User: The target is a bacterial GTP cyclohydrolase-2: MSTRNITMLQGERVKLPTKYGHFELIPFQEKESGLEHMALVKGTFTKNDTVLTRIHSACATGDLFGSLRCDCGDQLMEAMKMIEKNGSGVVVYLQQEGRGIGLMNKMKAYKLQELGMDTVEANLELGFAADERDYQIGTDILNALNIQKVNLLTNNPDKIIGLEENGIQVVERVSIIIPSNKFNKFYLDTKETHMGHQLSE

The starting design is a 76-residue minibinder: SPARLSPNLRLLLRLLAIAYGLSGSLIEEVRRERRRAGYENGFKTEEQVAEVMRKVFRRNGVELSDELIALMWRFS

How does it sit?

Advisor: Binder helix 1 lies across target strand residues including Met38 and Tyr93, and reaches the helix carrying Leu76 and Met77. Binder helix 4 covers the target's Val14, Pro27 and Glu36. All structures and binding changes here are computed, not measured.

User: In helix 1, binder Arg14 forms a salt bridge with target Asp63. In helix 4, Phe75 rests on the target's Pro27, Glu36 and Met38. Does R14A+F75L reduce predicted affinity?

Advisor: Yes, sharply, and no reliable pose emerges. Losing a charge pair or an aromatic ring could matter, but this design cannot separate the two.

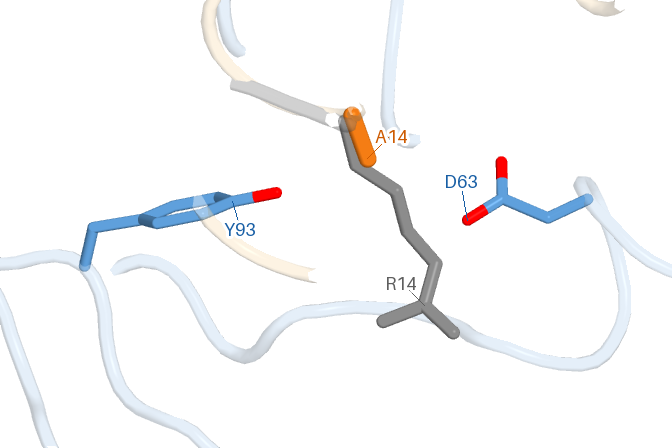
R14A on the earlier pose near target Asp63 and Tyr93, with the old side chain gray, the new one orange and target residues blue. In every panel, a dashed line is a polar contact in that particular model; the description keeps to bonds found in a majority of the models.

User: Binder Leu11, in helix 1, sits against the target's Met38, Tyr93 and Gln95. Is predicted binding preserved with L11Y?

Advisor: No, it falls steeply, leaving the placement uncertain. Tyrosine is probably too bulky for a space that accommodates leucine.

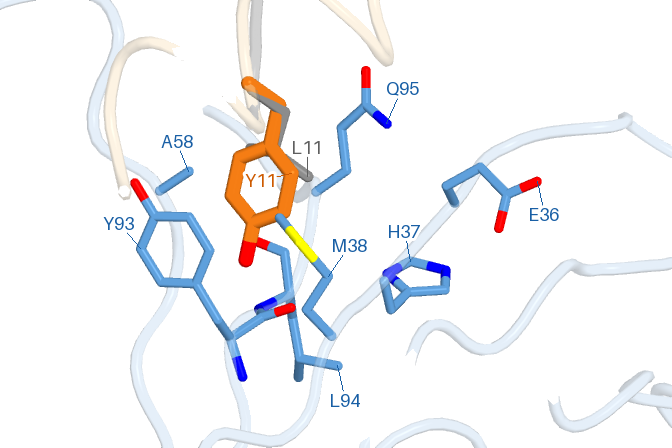
L11Y on the earlier pose, among target Met38, Tyr93 and Gln95.

User: Binder Arg10, also in helix 1, has no lasting target contact, while Arg14 pairs with target Asp63. How does R10E+R14Y fare?

Advisor: It is predicted to fare better and becomes the working design. Tyr14 trades the salt bridge for a hydrogen bond to the backbone of target Gly73, and Glu10 makes no stable contact. The new bond may help, but neither mutation can be credited alone.

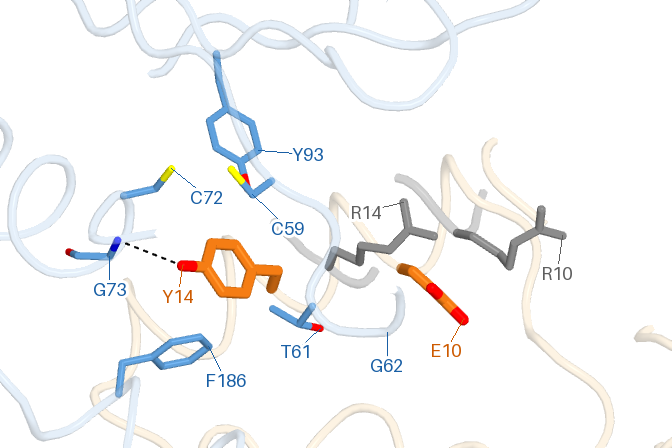
R10E+R14Y, with target Cys72, Gly73 and Tyr93.

User: Does F75L alone, replacing the ring against target Pro27, Glu36 and Met38, reduce the working design's predicted affinity?

Advisor: Yes, greatly, with no dependable pose. Short, branched leucine may fail to span this patch. It could also account for the drop with R14A+F75L.

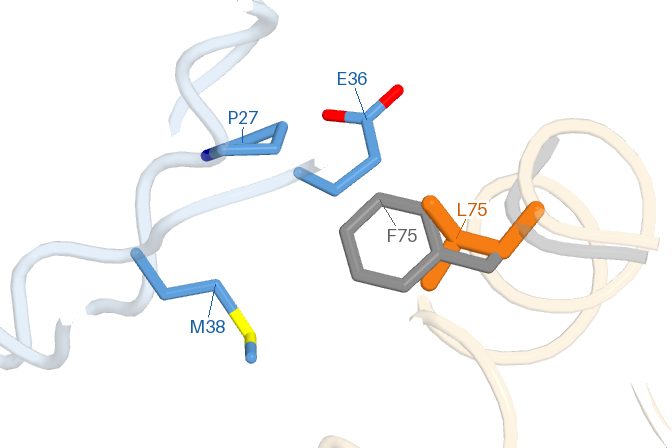
F75L on the earlier pose, beside target Pro27, Glu36 and Met38.

User: Binder Ile18, in helix 1, contacts the target's Gly73, Leu76, Met77 and Phe186. Is predicted binding preserved with I18V?

Advisor: Preserved and improved, so it carries forward. Val18 keeps only target Leu76 and Met77, while binder Leu11 gains target Ala60. Removing one carbon may let the helix settle more comfortably while staying hydrophobic there.

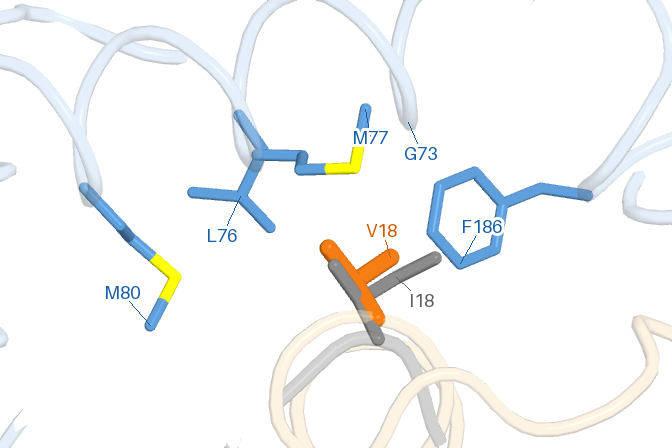
I18V, with target Gly73, Leu76, Met77 and Phe186.

User: Binder Tyr14 now lies against target Gly73 and hydrogen-bonds to its backbone. How does Y14A compare?

Advisor: It fares better in the prediction and joins the working design. Ala14 only grazes target Tyr93, and binder Leu11 loses target Ala60. The contacts don't explain the gain, though the hydrogen bond appears dispensable.

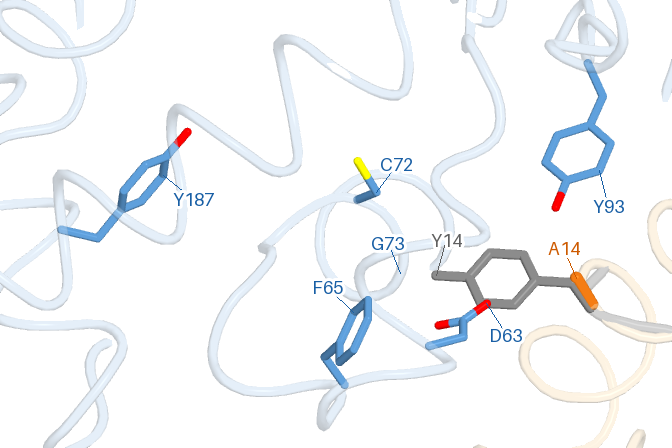
Y14A, near target Gly73 and Tyr93.

User: Binder Asn8, in helix 1, hydrogen-bonds to target Gln95 and the backbone of Gly34 and Glu36, and also touches Leu35. Does N8D reduce predicted affinity?

Advisor: Yes, drastically, and the binder cannot be placed with confidence. Aspartate has a similar shape but lacks the amide's hydrogen-bond donor. It would also bring negative charge near target Glu36.

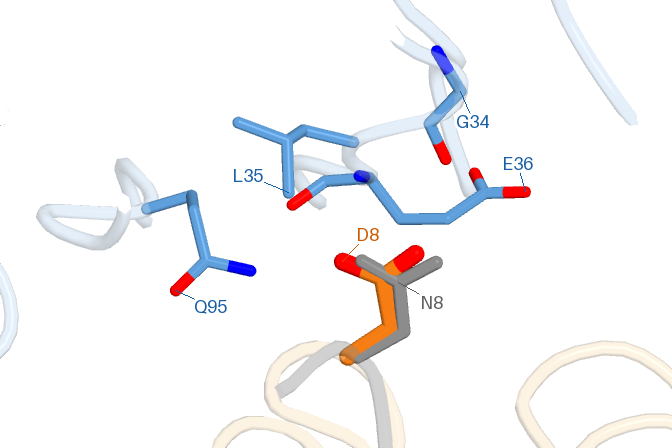
N8D on the earlier pose, with target Gly34, Leu35, Glu36 and Gln95.

User: Binder Arg4, in a loop, forms a salt bridge with target Glu97. Is predicted binding preserved with R4H?

Advisor: Yes, essentially, and the working design keeps Arg4. His4 has no persistent contact. Binder Pro7 also loses target Glu97, while binder Glu67 gains target Val14. The salt bridge seems to add little, as is common for exposed charge pairs.

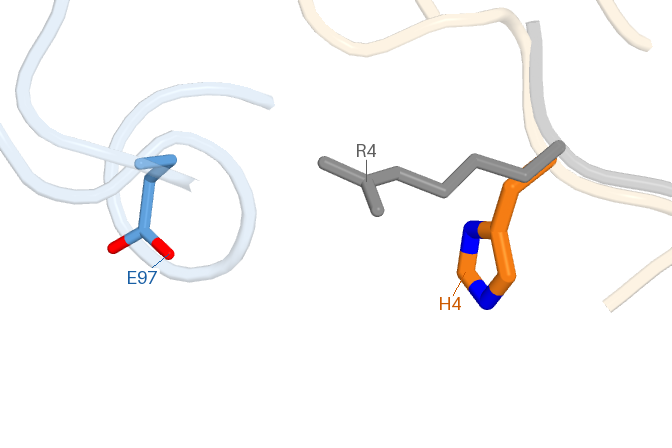
R4H, beside target Glu97.

User: In helix 4, binder Arg74 rests on target Pro27 and pairs with Glu36. How does R74D fare?

Advisor: It is predicted to fare worse. Asp74 holds no steady contact, probably because it is too short to reach target Pro27 and has the wrong charge for Glu36.

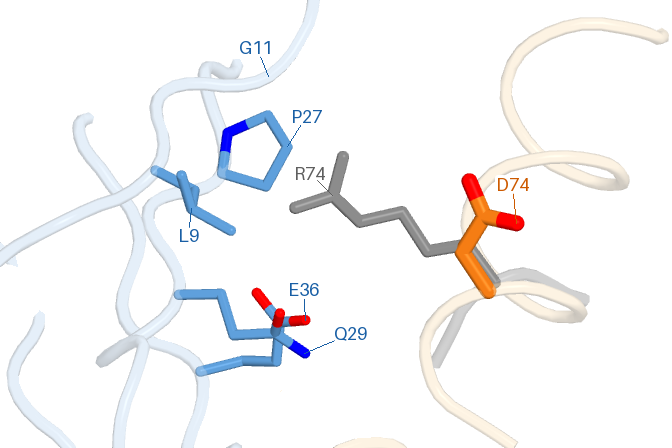
R74D, with target Pro27, Gln29 and Glu36.

User: Back at binder Asn8, with its hydrogen bonds to target Gly34, Glu36 and Gln95, does N8R reduce predicted affinity?

Advisor: Yes, severely, and no convincing pose remains. Arginine can donate hydrogen bonds but is much longer. With aspartate also disfavored, the site seems to need a compact, neutral amide.

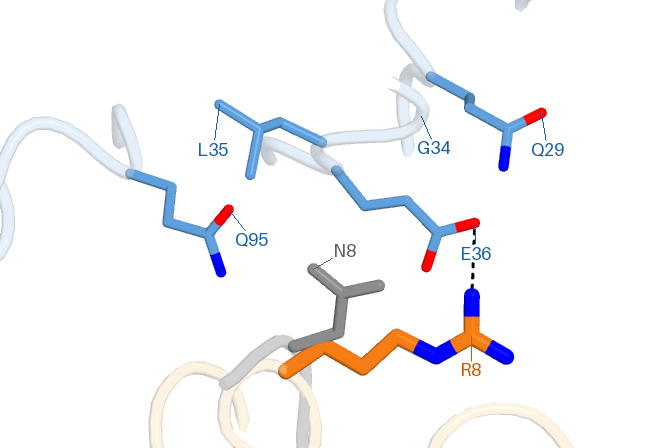
N8R, among target Gly34, Leu35, Glu36 and Gln95.

User: Binder Tyr20, in helix 1, only brushes the target's Leu16, Pro17 and Lys19. Is predicted binding preserved with Y20T?

Advisor: No, it is greatly reduced, and the pose is unreliable. Such light contacts don't explain that. The ring might support the binder's own fold, and beta-branched threonine tends to suit helices poorly.

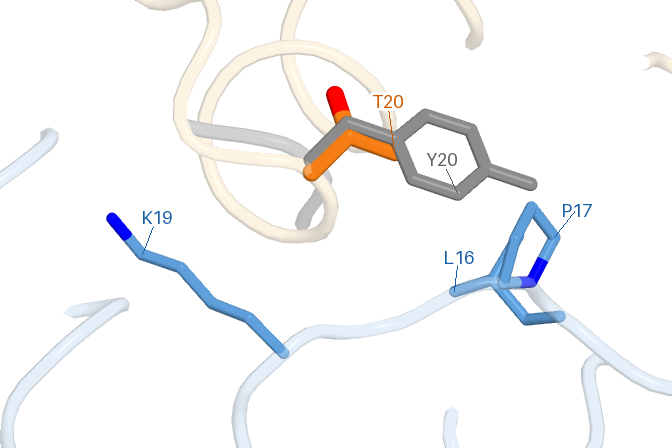
Y20T, near target Leu16, Pro17 and Lys19.

User: Its neighbor Ala19 sits against target Thr18 and makes a backbone-to-backbone hydrogen bond with target Lys19. How does A19Q compare?

Advisor: Far worse in the prediction, with no settled pose. That bond requires the chains to approach closely, which probably leaves no room for glutamine.

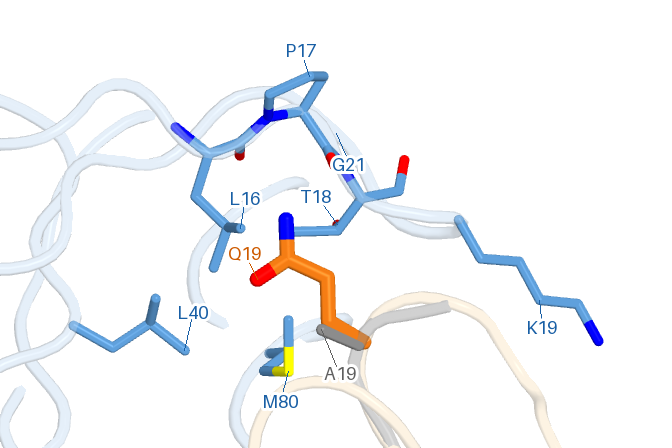
A19Q on the earlier pose, with target Thr18, Lys19 and Met80.

User: Binder Ala14 just grazes target Tyr93. Does restoring arginine with A14R reduce predicted affinity?

Advisor: No, it leaves it about as is, and Ala14 stays. Arg14 only skims the target's Cys59, Asp63 and Tyr93, without its original salt bridge. In this setting, the long side chain seems to offer nothing extra.

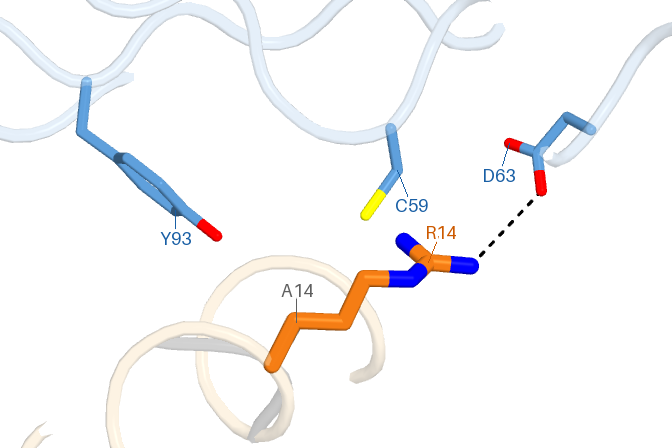
A14R, with target Cys59, Asp63 and Tyr93.

User: Binder Leu5, in a loop, has no regular target contact, and Ala14 lightly touches target Tyr93. Is predicted binding preserved with L5I+A14E?

Advisor: No, it drops heavily, with no trustworthy placement. Glu14 might be repelled by target Asp63, but Ile5 could also disturb the binder's loop, so the cause is unresolved.

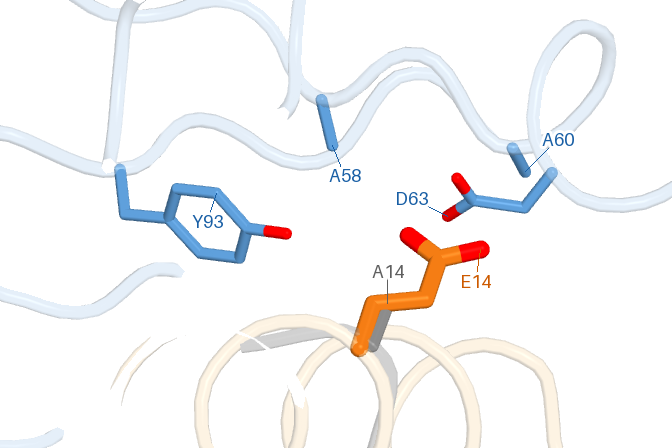
A14E on the earlier pose, near target Asp63 and Tyr93.

User: Binder Phe75 still covers target Pro27, Glu36 and Met38. How does F75M fare?

Advisor: About equally in the prediction, so Phe75 stays. Met75 keeps target Glu36 and Met38 but loses Pro27, and binder Leu15 loses target Leu25. A ring therefore seems optional: long, flexible methionine may fit where leucine does not.

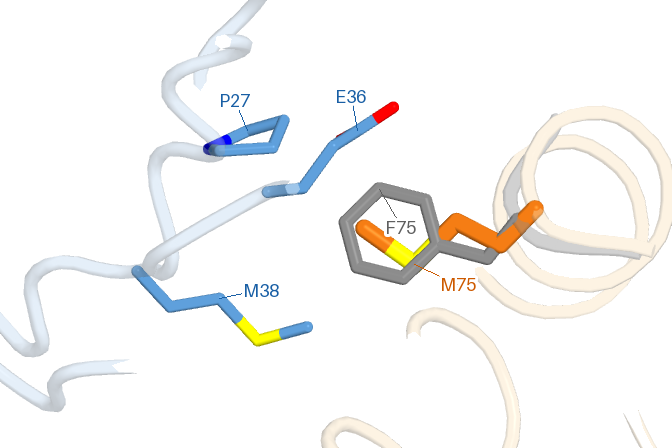
F75M, with target Pro27, Glu36 and Met38.

User: Binder Leu12, in helix 1, leans on target Met38. Does L12I reduce predicted affinity?

Advisor: No, it is about unchanged, and Leu12 is kept. Ile12 makes the same contact, suggesting that either hydrophobic shape serves here.

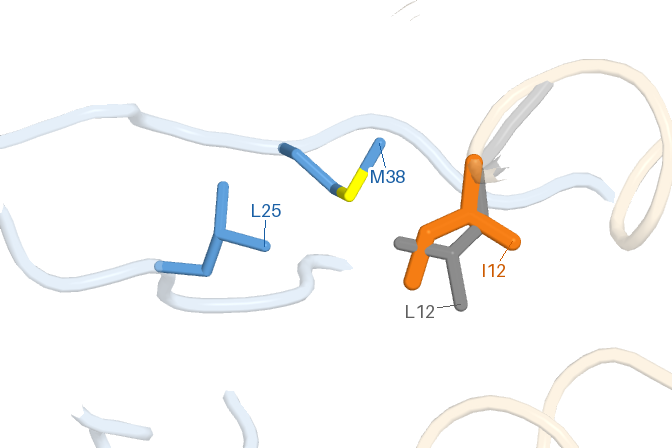
L12I, beside target Leu25 and Met38.

User: Which design is best overall?

Advisor: The one carrying R10E+R14A+I18V, which has a confidently modelled interface and is predicted to bind far better than the start: SPARLSPNLELLLALLAVAYGLSGSLIEEVRRERRRAGYENGFKTEEQVAEVMRKVFRRNGVELSDELIALMWRFS

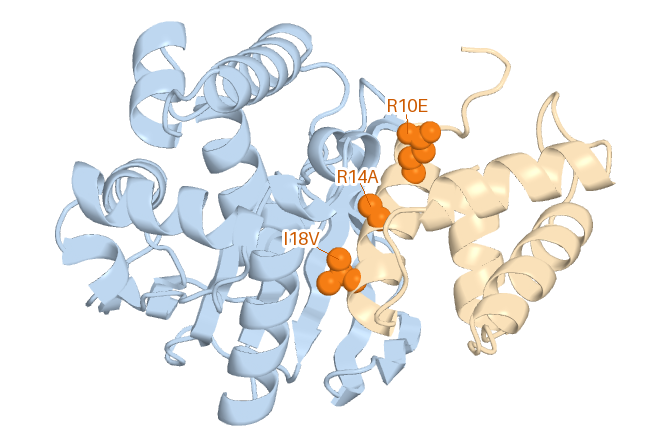
The final complex, with the target pale blue, the binder pale orange and the side chains that differ from the start as orange spheres.

User: What does this target want from a binder?

Advisor: The predictions favor a close-fitting hydrophobic face on helix 1. Binder Leu11, Leu12 and Leu15 gather around target Met38, with isoleucine acceptable at 12, and valine beats isoleucine at 18 against target Leu76 and Met77. They also favor Asn8 for its hydrogen bonds, tiny Ala19 where the backbones meet, and keeping Tyr20. At 14, alanine is enough.

On helix 4, they favor phenylalanine or methionine at 75 and Arg74 paired with target Glu36, whereas the loop salt bridge from Arg4 appears optional.

They argue against added bulk at 11 or 19, aspartate or arginine at 8, threonine at 20, aspartate at 74 and leucine at 75. Glutamate at 14 is suspect, though it appears only alongside another mutation.